# Fitting a nanobody to a Rieske domain

The surface this nanobody covers is a patch of strands, loops and a short helical segment, mixing aromatic, aliphatic and charged side chains with exposed backbone. It belongs to a Rieske 2Fe-2S domain-containing protein from Myxococcota. All structures here are computer models, and all effects on binding are predicted from them rather than measured.

Target sequence: MPLRVRVCRIADVPVGEIRAFTVRGVTWPVIVVYVDGELVAVPGVCPHEDVALADGYLDGQAIICPAHAYRFDLHTGRCRHDAGLELRRYPITVIGDEIWVDLL

Starting nanobody: EVQLVESGGGLVQPGGSLTLSCAASGSTSSIYTLAWYRQAPGKKRELVAGAFVSGIAVDMDSVKGRFTISRDNAKNSVYLQMNSLRAEDTAVYYCAAKLIGSGYGGLQYWGQGTLVTVSS

Computed backbone of the complex, before any changes:
């Protein structure tokens, strides 16, 4: 049974900006962003370094980590700069106006 | 609070060069990144180049090797050196600053923009 947790409301997600949300039972916050009009949720920590991804940039489908400018594709999770790195995606369920994610 | 004022835009011929400047004022010690964006008519605003507080700079593939971002901390200013300009570089160029937040996302401040027109 997946651990499903509430993250935020739909209205809390800014367009074109990165925002992370504290989630009960998770050390790093959860980032929720729009990518091509779709909601995507990812861990708020860079897979390369223990740094906050929310302090980086969005560029189209990619999130850019502030530590070394590593670029992660938000559709695939693949890193442009290191094929051995992957940014996982959390499955999203929308219930009413709330965004819930499955922690695996 | 941060204010950003761009300058240096203008009309330039294809193949030419231009340097854009952005003067930051206010709470500048809290600035985590400085970046240049551009918006061409009928297009979405796009990142062109960014400089992280670490000193690492990023440029987009559309301008790769032609544009260079740099900082002058003594003047609280950032610059975009634009070389080998092409008609598709015509756009309003915006300076943007992202403050160091709590790791949850930061505020992004924008200047009013400076127009670059590349035309013969």
């Amino acid at each position: 049974m997946p651990l499903r947790v509430r993250v935020c409301r739909i209205a809390d997600v800014p367009v074109g900006e990165i925002r992370a949300f504290t989630v009960r039972g998770v050390t790093w916050p959860v980032i929720v962003v729009y990518v091509d009009g779709e909601l995507v949720a990812v861990p708020g920590v860079c897979p390369h370094e223990d740094v906050a991804l929310a302090d980086g940039y969005l560029d189209g489908q990619a999130i850019i980590c502030p530590a070394h400018a590593y670029r992660f594709d938000l559709h695939t999770g693949r890193c442009r700069h290191d094929a051995g790195l992957e940014l996982r995606r959390y499955p999203i369920t929308v219930i009413g106006d709330e965004i819930w994610v499955d922690l695996l | 609070e941060v204010q950003l004022v761009e300058s240096g835009g203008g009309l330039v011929q294809p193949g030419g060069s231009l340097t854009l400047s952005c003067a930051a004022s206010g709470s500048t010690s809290s600035i985590y990144t400085l970046a240049w964006y551009r918006q061409a008519p009928g297009k979405k605003r796009e990142l062109v180049a960014g400089a992280f507080v670490s000193g690492i700079a990023v440029d987009m593939d559309s301008v790769k090797g032609r544009f260079t971002i740099s900082r002058d901390n003594a003047k609280n200013s950032v610059y975009l050196q634009m070389n080998s300009l092409r008609a598709e570089d015509t756009a309003v160029y915006y300076c943007a600053a992202k403050l160091i937040g709590s790791g949850y996302g930061g505020l992004q401040y924008w200047g009013q923009g400076t127009l670059v027109t590349v035309s013969s």

Each trial modifies the incumbent, the best design so far, and its substitutions carry forward only if it wins. Target residues are always labelled as such. All others belong to the binder's framework or its binding loops, CDR1 to CDR3.

## Trial 1

In CDR1, T33 packs against target Y57 and hydrogen-bonds to it. In CDR2, I56 touches target H68, while S54 has no steady partner. How does T33M + S54Y + I56W compare with the start?

Result: It probably underperforms by far. No reliable pose emerges, perhaps because the larger side chains crowd the interface.

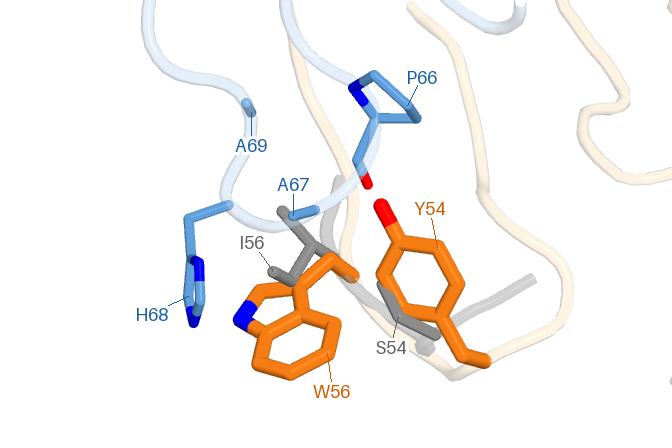
I56W and S54Y overlaid on the earlier pose near target P66 and H68, with old side chains gray, new ones orange and target residues blue. Here and below, any dashes link polar atoms that lie close in one sampled model; the discussion ignores those that don't recur across predictions.

## Trial 2

In CDR3, K98 rests against target D55 and bonds to the backbone of target G56, while L107 makes no lasting contact. How is binding affected by K98R + L107F?

Result: Negatively, by prediction. The pose is too uncertain to explain why.

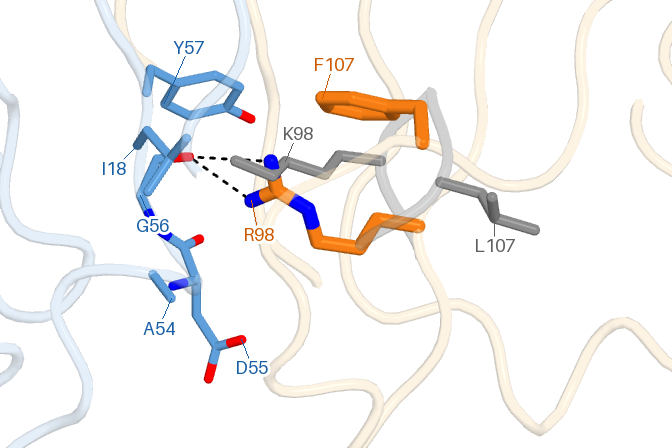
K98R + L107F near target D55, G56 and Y57.

## Trial 3

Suppose L107F alone replaces that unengaged leucine. Would that be an upgrade?

Result: No, a predicted downgrade. F107 reaches target Y57 and CDR1 gains hydrogen bonds, but Y104 loses its bonds to target A20 and T22, which may outweigh the gains.

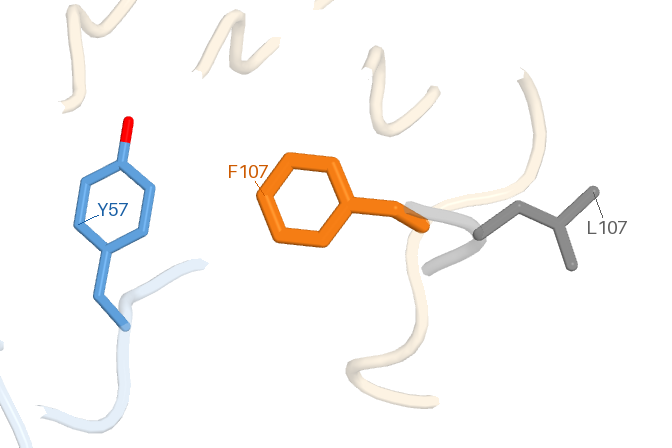
L107F beside target Y57.

## Trial 4

F52 in CDR2 lies against target Y57 and P66. How does F52Y measure up to the incumbent?

Result: It probably falls far short, and the model finds no dependable pose. The added hydroxyl may lack room or a polar partner.

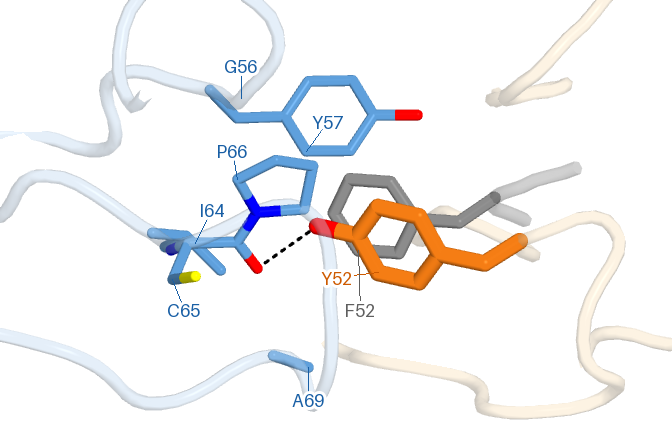
F52Y among target Y57, I64 and P66.

## Trial 5

S29 in CDR1 has no steady contact, while K98 meets target D55 and G56. What does S29I + K98R do to binding?

Result: It is predicted to help, and both substitutions carry forward. R98 bonds to the backbone of target A54, D55 and G56, plausibly because arginine's broad tip can reach several carbonyls. The L34 backbone gains a bond to target Y57. I29 remains unengaged, but this trial cannot divide the credit.

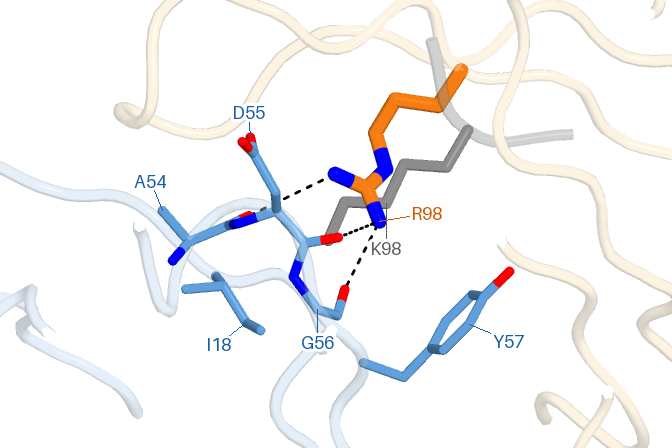
K98R beside target A54, D55 and G56.

## Trial 6

T33 leans on target Y57, and F52 nestles among target G56, Y57, I64 and P66. Would swapping in T33G + F52H be an upgrade?

Result: No, a large predicted downgrade. G33 loses contact and H52 keeps only target P66. Stripping the packing around target Y57 is the likely cost.

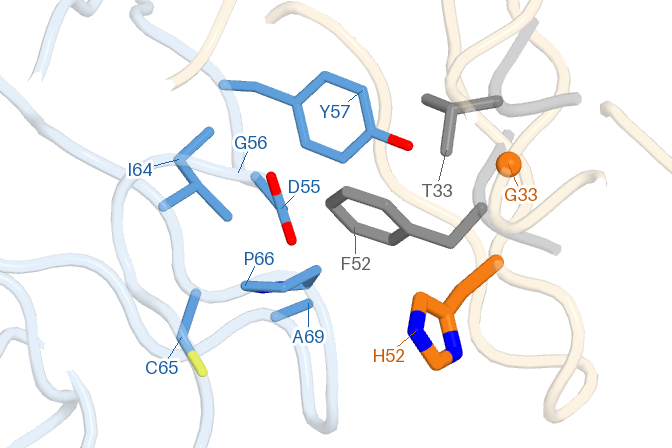
T33G + F52H around target Y57, I64 and P66.

## Trial 7

F52 fills that same largely nonpolar site. How does F52R compare with the incumbent?

Result: It probably underperforms. R52 retains only target P66, and the binder shifts, forming framework bonds to target L58 and D59. A flexible, charged chain seems a poor replacement for the ring.

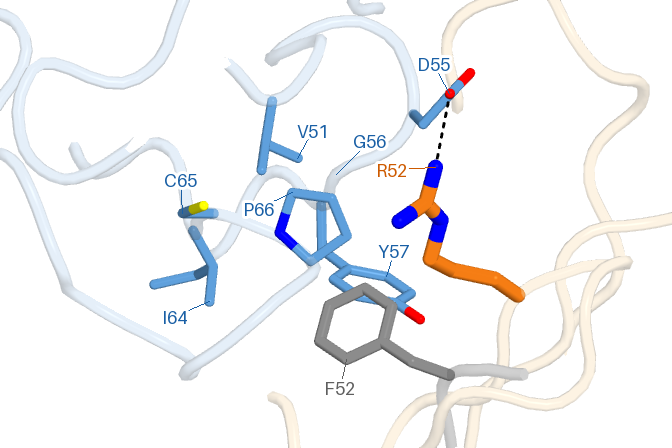
F52R near target D55, Y57 and P66.

## Trial 8

A35 grazes target Y57, which F52 also contacts. Y104 packs against target A20, T22 and P29. How is binding affected by A35G + F52I + Y104T?

Result: Negatively, in the model. I52 touches target Y57, P66 and A67 but leaves target G56 and I64. T104 keeps only a backbone bond to target A20. Losing either ring could be responsible.

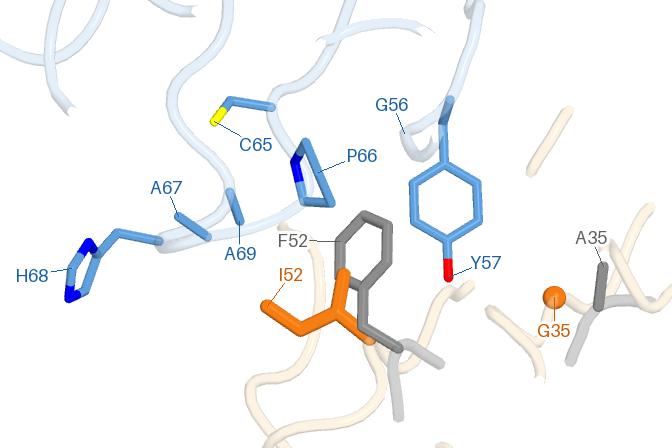
F52I and A35G near target Y57, P66 and A67.

## Trial 9

A35 brushes target Y57, S54 brushes target P66, and G103 skims a patch including target A52 and D55. Would A35Y + S54D + G103S be a step up?

Result: No, a steep predicted step down, with no trustworthy pose. Tyrosine may be too large at position 35, although the other substitutions could also matter.

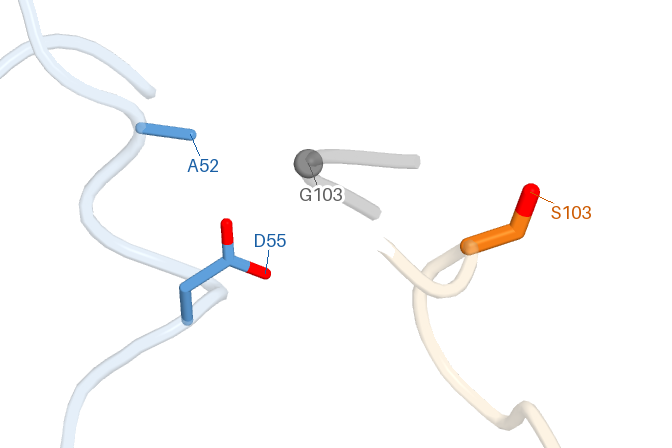
G103S overlaid on the earlier pose near target A52 and D55.

## Trial 10

L107 still lacks a steady partner. How does L107F fare in an incumbent carrying S29I + K98R?

Result: It probably outperforms the incumbent, and is kept. F107 packs against target Y57, as does M60. The G101 and G105 backbones bond to target D55 and I18, respectively, while Y104 releases target A20.

The same substitution lost in trial 3, so context matters. This design also differs from trial 2's only by S29I, an effect that direct contacts do not explain.

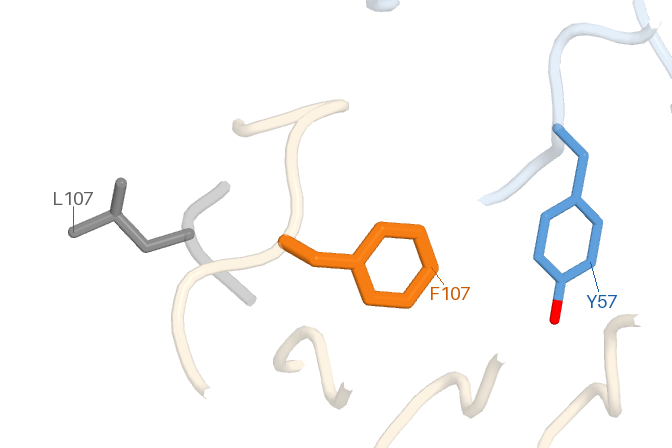
L107F next to target Y57.

## Trial 11

The L34 and D59 backbones bond to target Y57 and R71, respectively, and G103 lightly touches target A20 and A54. How does binding respond to L34F + D59A + G103Q?

Result: Unfavorably, by prediction. Q103 bonds to target A20 and T22, and F34 keeps its backbone bond, but A59 loses its own. F52 also leaves target I64 and M60 leaves target Y57, so central losses may outweigh peripheral gains.

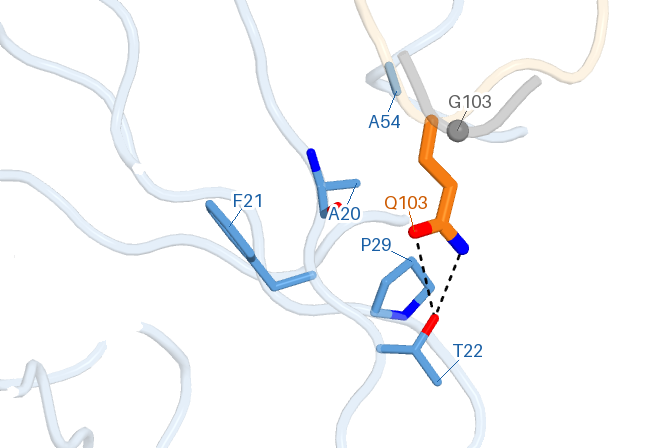
G103Q near target A20 and T22.

## Trial 12

L34 bonds to target Y57, and G105 pairs backbone to backbone with target I18. Suppose L34M + G105L goes in: is that an upgrade?

Result: No, a computed downgrade. M34 preserves its bond, but L105 disengages, suggesting that leucine hinders the close approach backbone pairing needs.

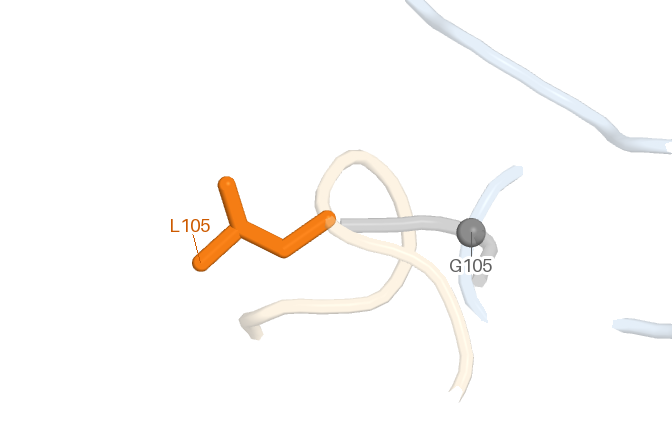
G105L with the old binder overlaid on the new pose and no target residue near enough to draw.

## Trial 13

R98 bonds to the backbone of target D55 and G56, and I100 just reaches target D55. How does R98G + I100V compare with the incumbent?

Result: It probably does worse. V100 settles against target D55, but apparently cannot make up for the bonds lost with the arginine side chain.

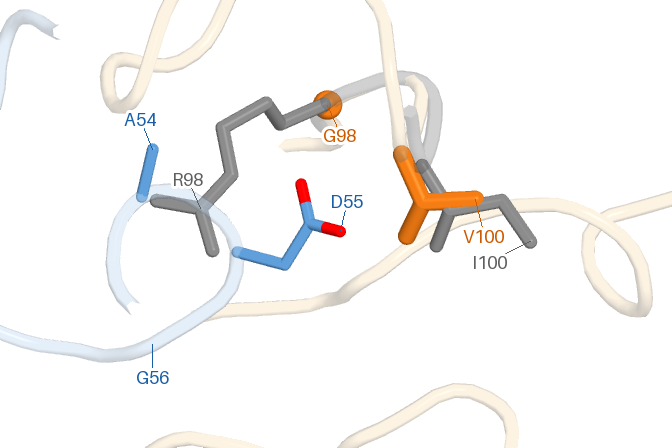
R98G + I100V near target A54, D55 and G56.

## Trial 14

The A51 and G105 backbones bond to target Y57 and I18, respectively, while R98 holds target D55 and G56. How is binding affected by A51I + R98K + G105S?

Result: Positively, by prediction, and all three carry forward. I51 keeps its backbone bond, and K98 bonds only to target G56. S105 preserves the pairing with target I18, packs against it, and adds bonds to its backbone and to target E17. Y104 now rests on target P14 and E17. Serine's small hydroxyl group plausibly suits this polar edge, though its contribution is not isolated.

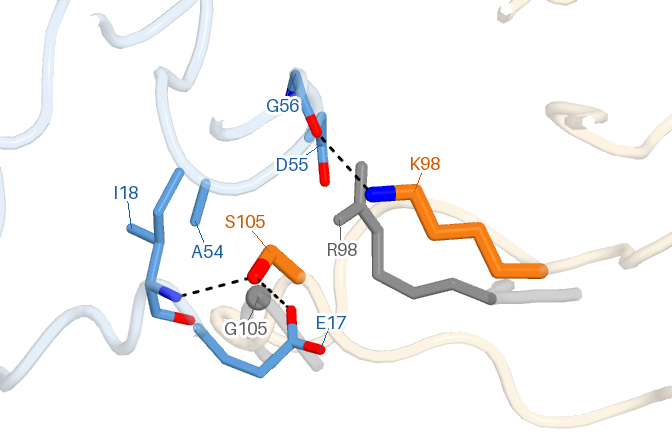
G105S and R98K near target E17, I18 and G56.

## Trial 15

A35 sits at the fringe of target Y57, and I56 lies against target H68. Would A35V + I56M improve matters?

Result: No, a decline is predicted. V35 packs against target Y57 and M56 adds target A69. Although T33 gains a hydrogen bond, L34 and K98 lose theirs, so the extra bulk may disturb the fit.

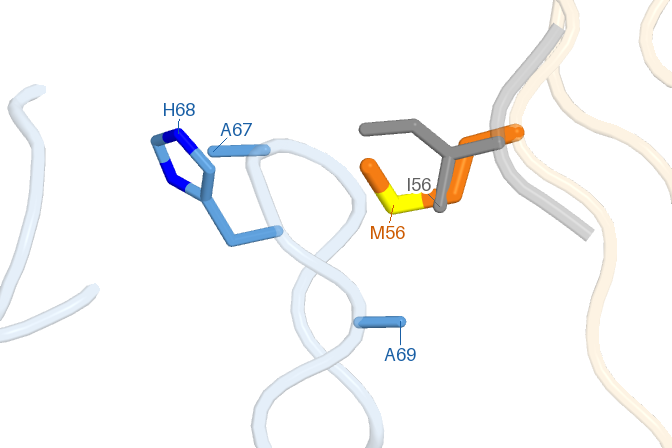
I56M beside target H68 and A69.

## Trial 16

The D59 and G103 backbones bond to target R71 and A20, respectively, and S105 engages target E17 and I18. How does D59G + G103L + S105W stand against the incumbent?

Result: It probably trails. G59 keeps its bond, but L103 loses contact and W105 lies against target P14 and R19 instead. Bulky side chains likely pry CDR3 from its hydrogen-bond partners.

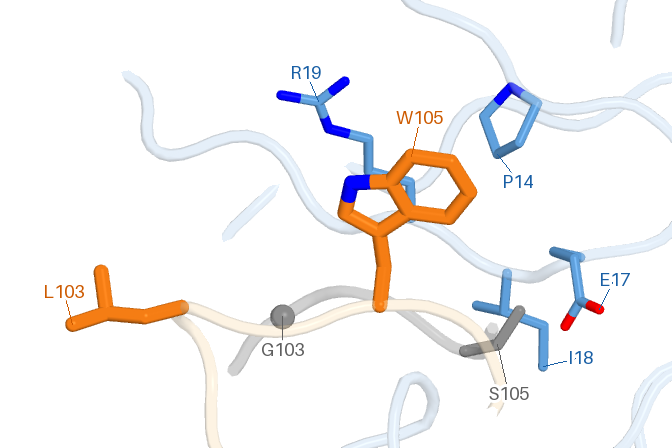
S105W and G103L near target P14 and R19, with the old binder overlaid on the new pose.

## Trial 17

L34 bonds to target Y57, G50 grazes that residue, and S105 holds target E17 and I18. What does L34I + G50W + S105Y do to binding?

Result: It is predicted to hurt badly. No convincing pose forms, possibly because large rings cannot fit where glycine and serine sit.

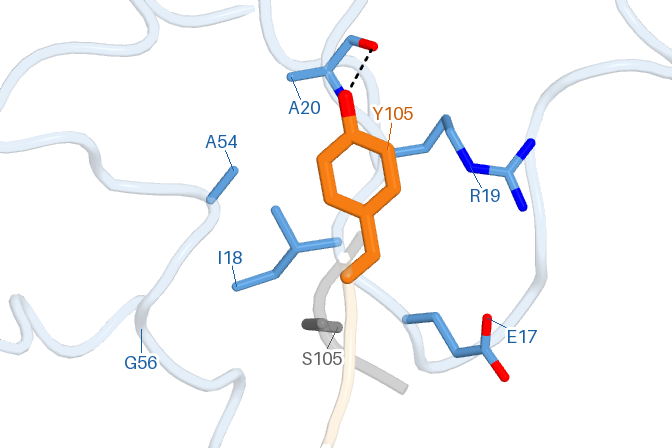
S105Y near target E17, I18 and R19.

## The overall best design

The trial 14 variant ranks highest and is predicted to bind far better than the start. It carries S29I + A51I + G105S + L107F, with position 98 back to lysine.

Final sequence: EVQLVESGGGLVQPGGSLTLSCAASGSTISIYTLAWYRQAPGKKRELVAGIFVSGIAVDMDSVKGRFTISRDNAKNSVYLQMNSLRAEDTAVYYCAAKLIGSGYSGFQYWGQGTLVTVSS

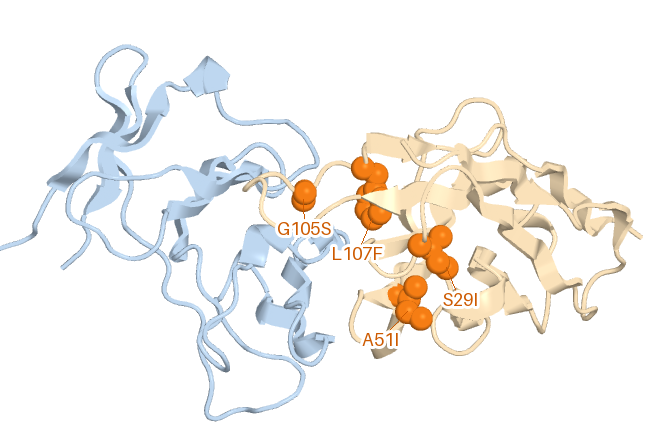
The final complex, with the target pale blue, the binder pale orange and side chains that differ from the start as orange spheres.

## What this target wants

The predictions favor a binder that surrounds target Y57, with packing from T33, L47, F52, V58, M60 and F107 and backbone bonds from positions 34 and 51. Position 52 prefers phenylalanine: tyrosine and arginine lose alone, and histidine and isoleucine lose in combinations. Phenylalanine at 107 helps in the background carrying S29I + K98R, but not in the starting one.

Along CDR3, the models favor lysine or arginine at 98 to reach the backbone of target G56, glycine at 103 beside target A20, and a small residue such as serine at 105 against target E17 and I18. Elsewhere, I56 covers target H68, and framework D61 forms salt bridges with target R71 and R80.

The predictions disfavor polar groups at 52 and, on the evidence of combined substitutions, glycine at 33 or 98 and bulky side chains at 35, 50, 103 or 105. An added contact often fails to help when it displaces packing or hydrogen bonds already in place.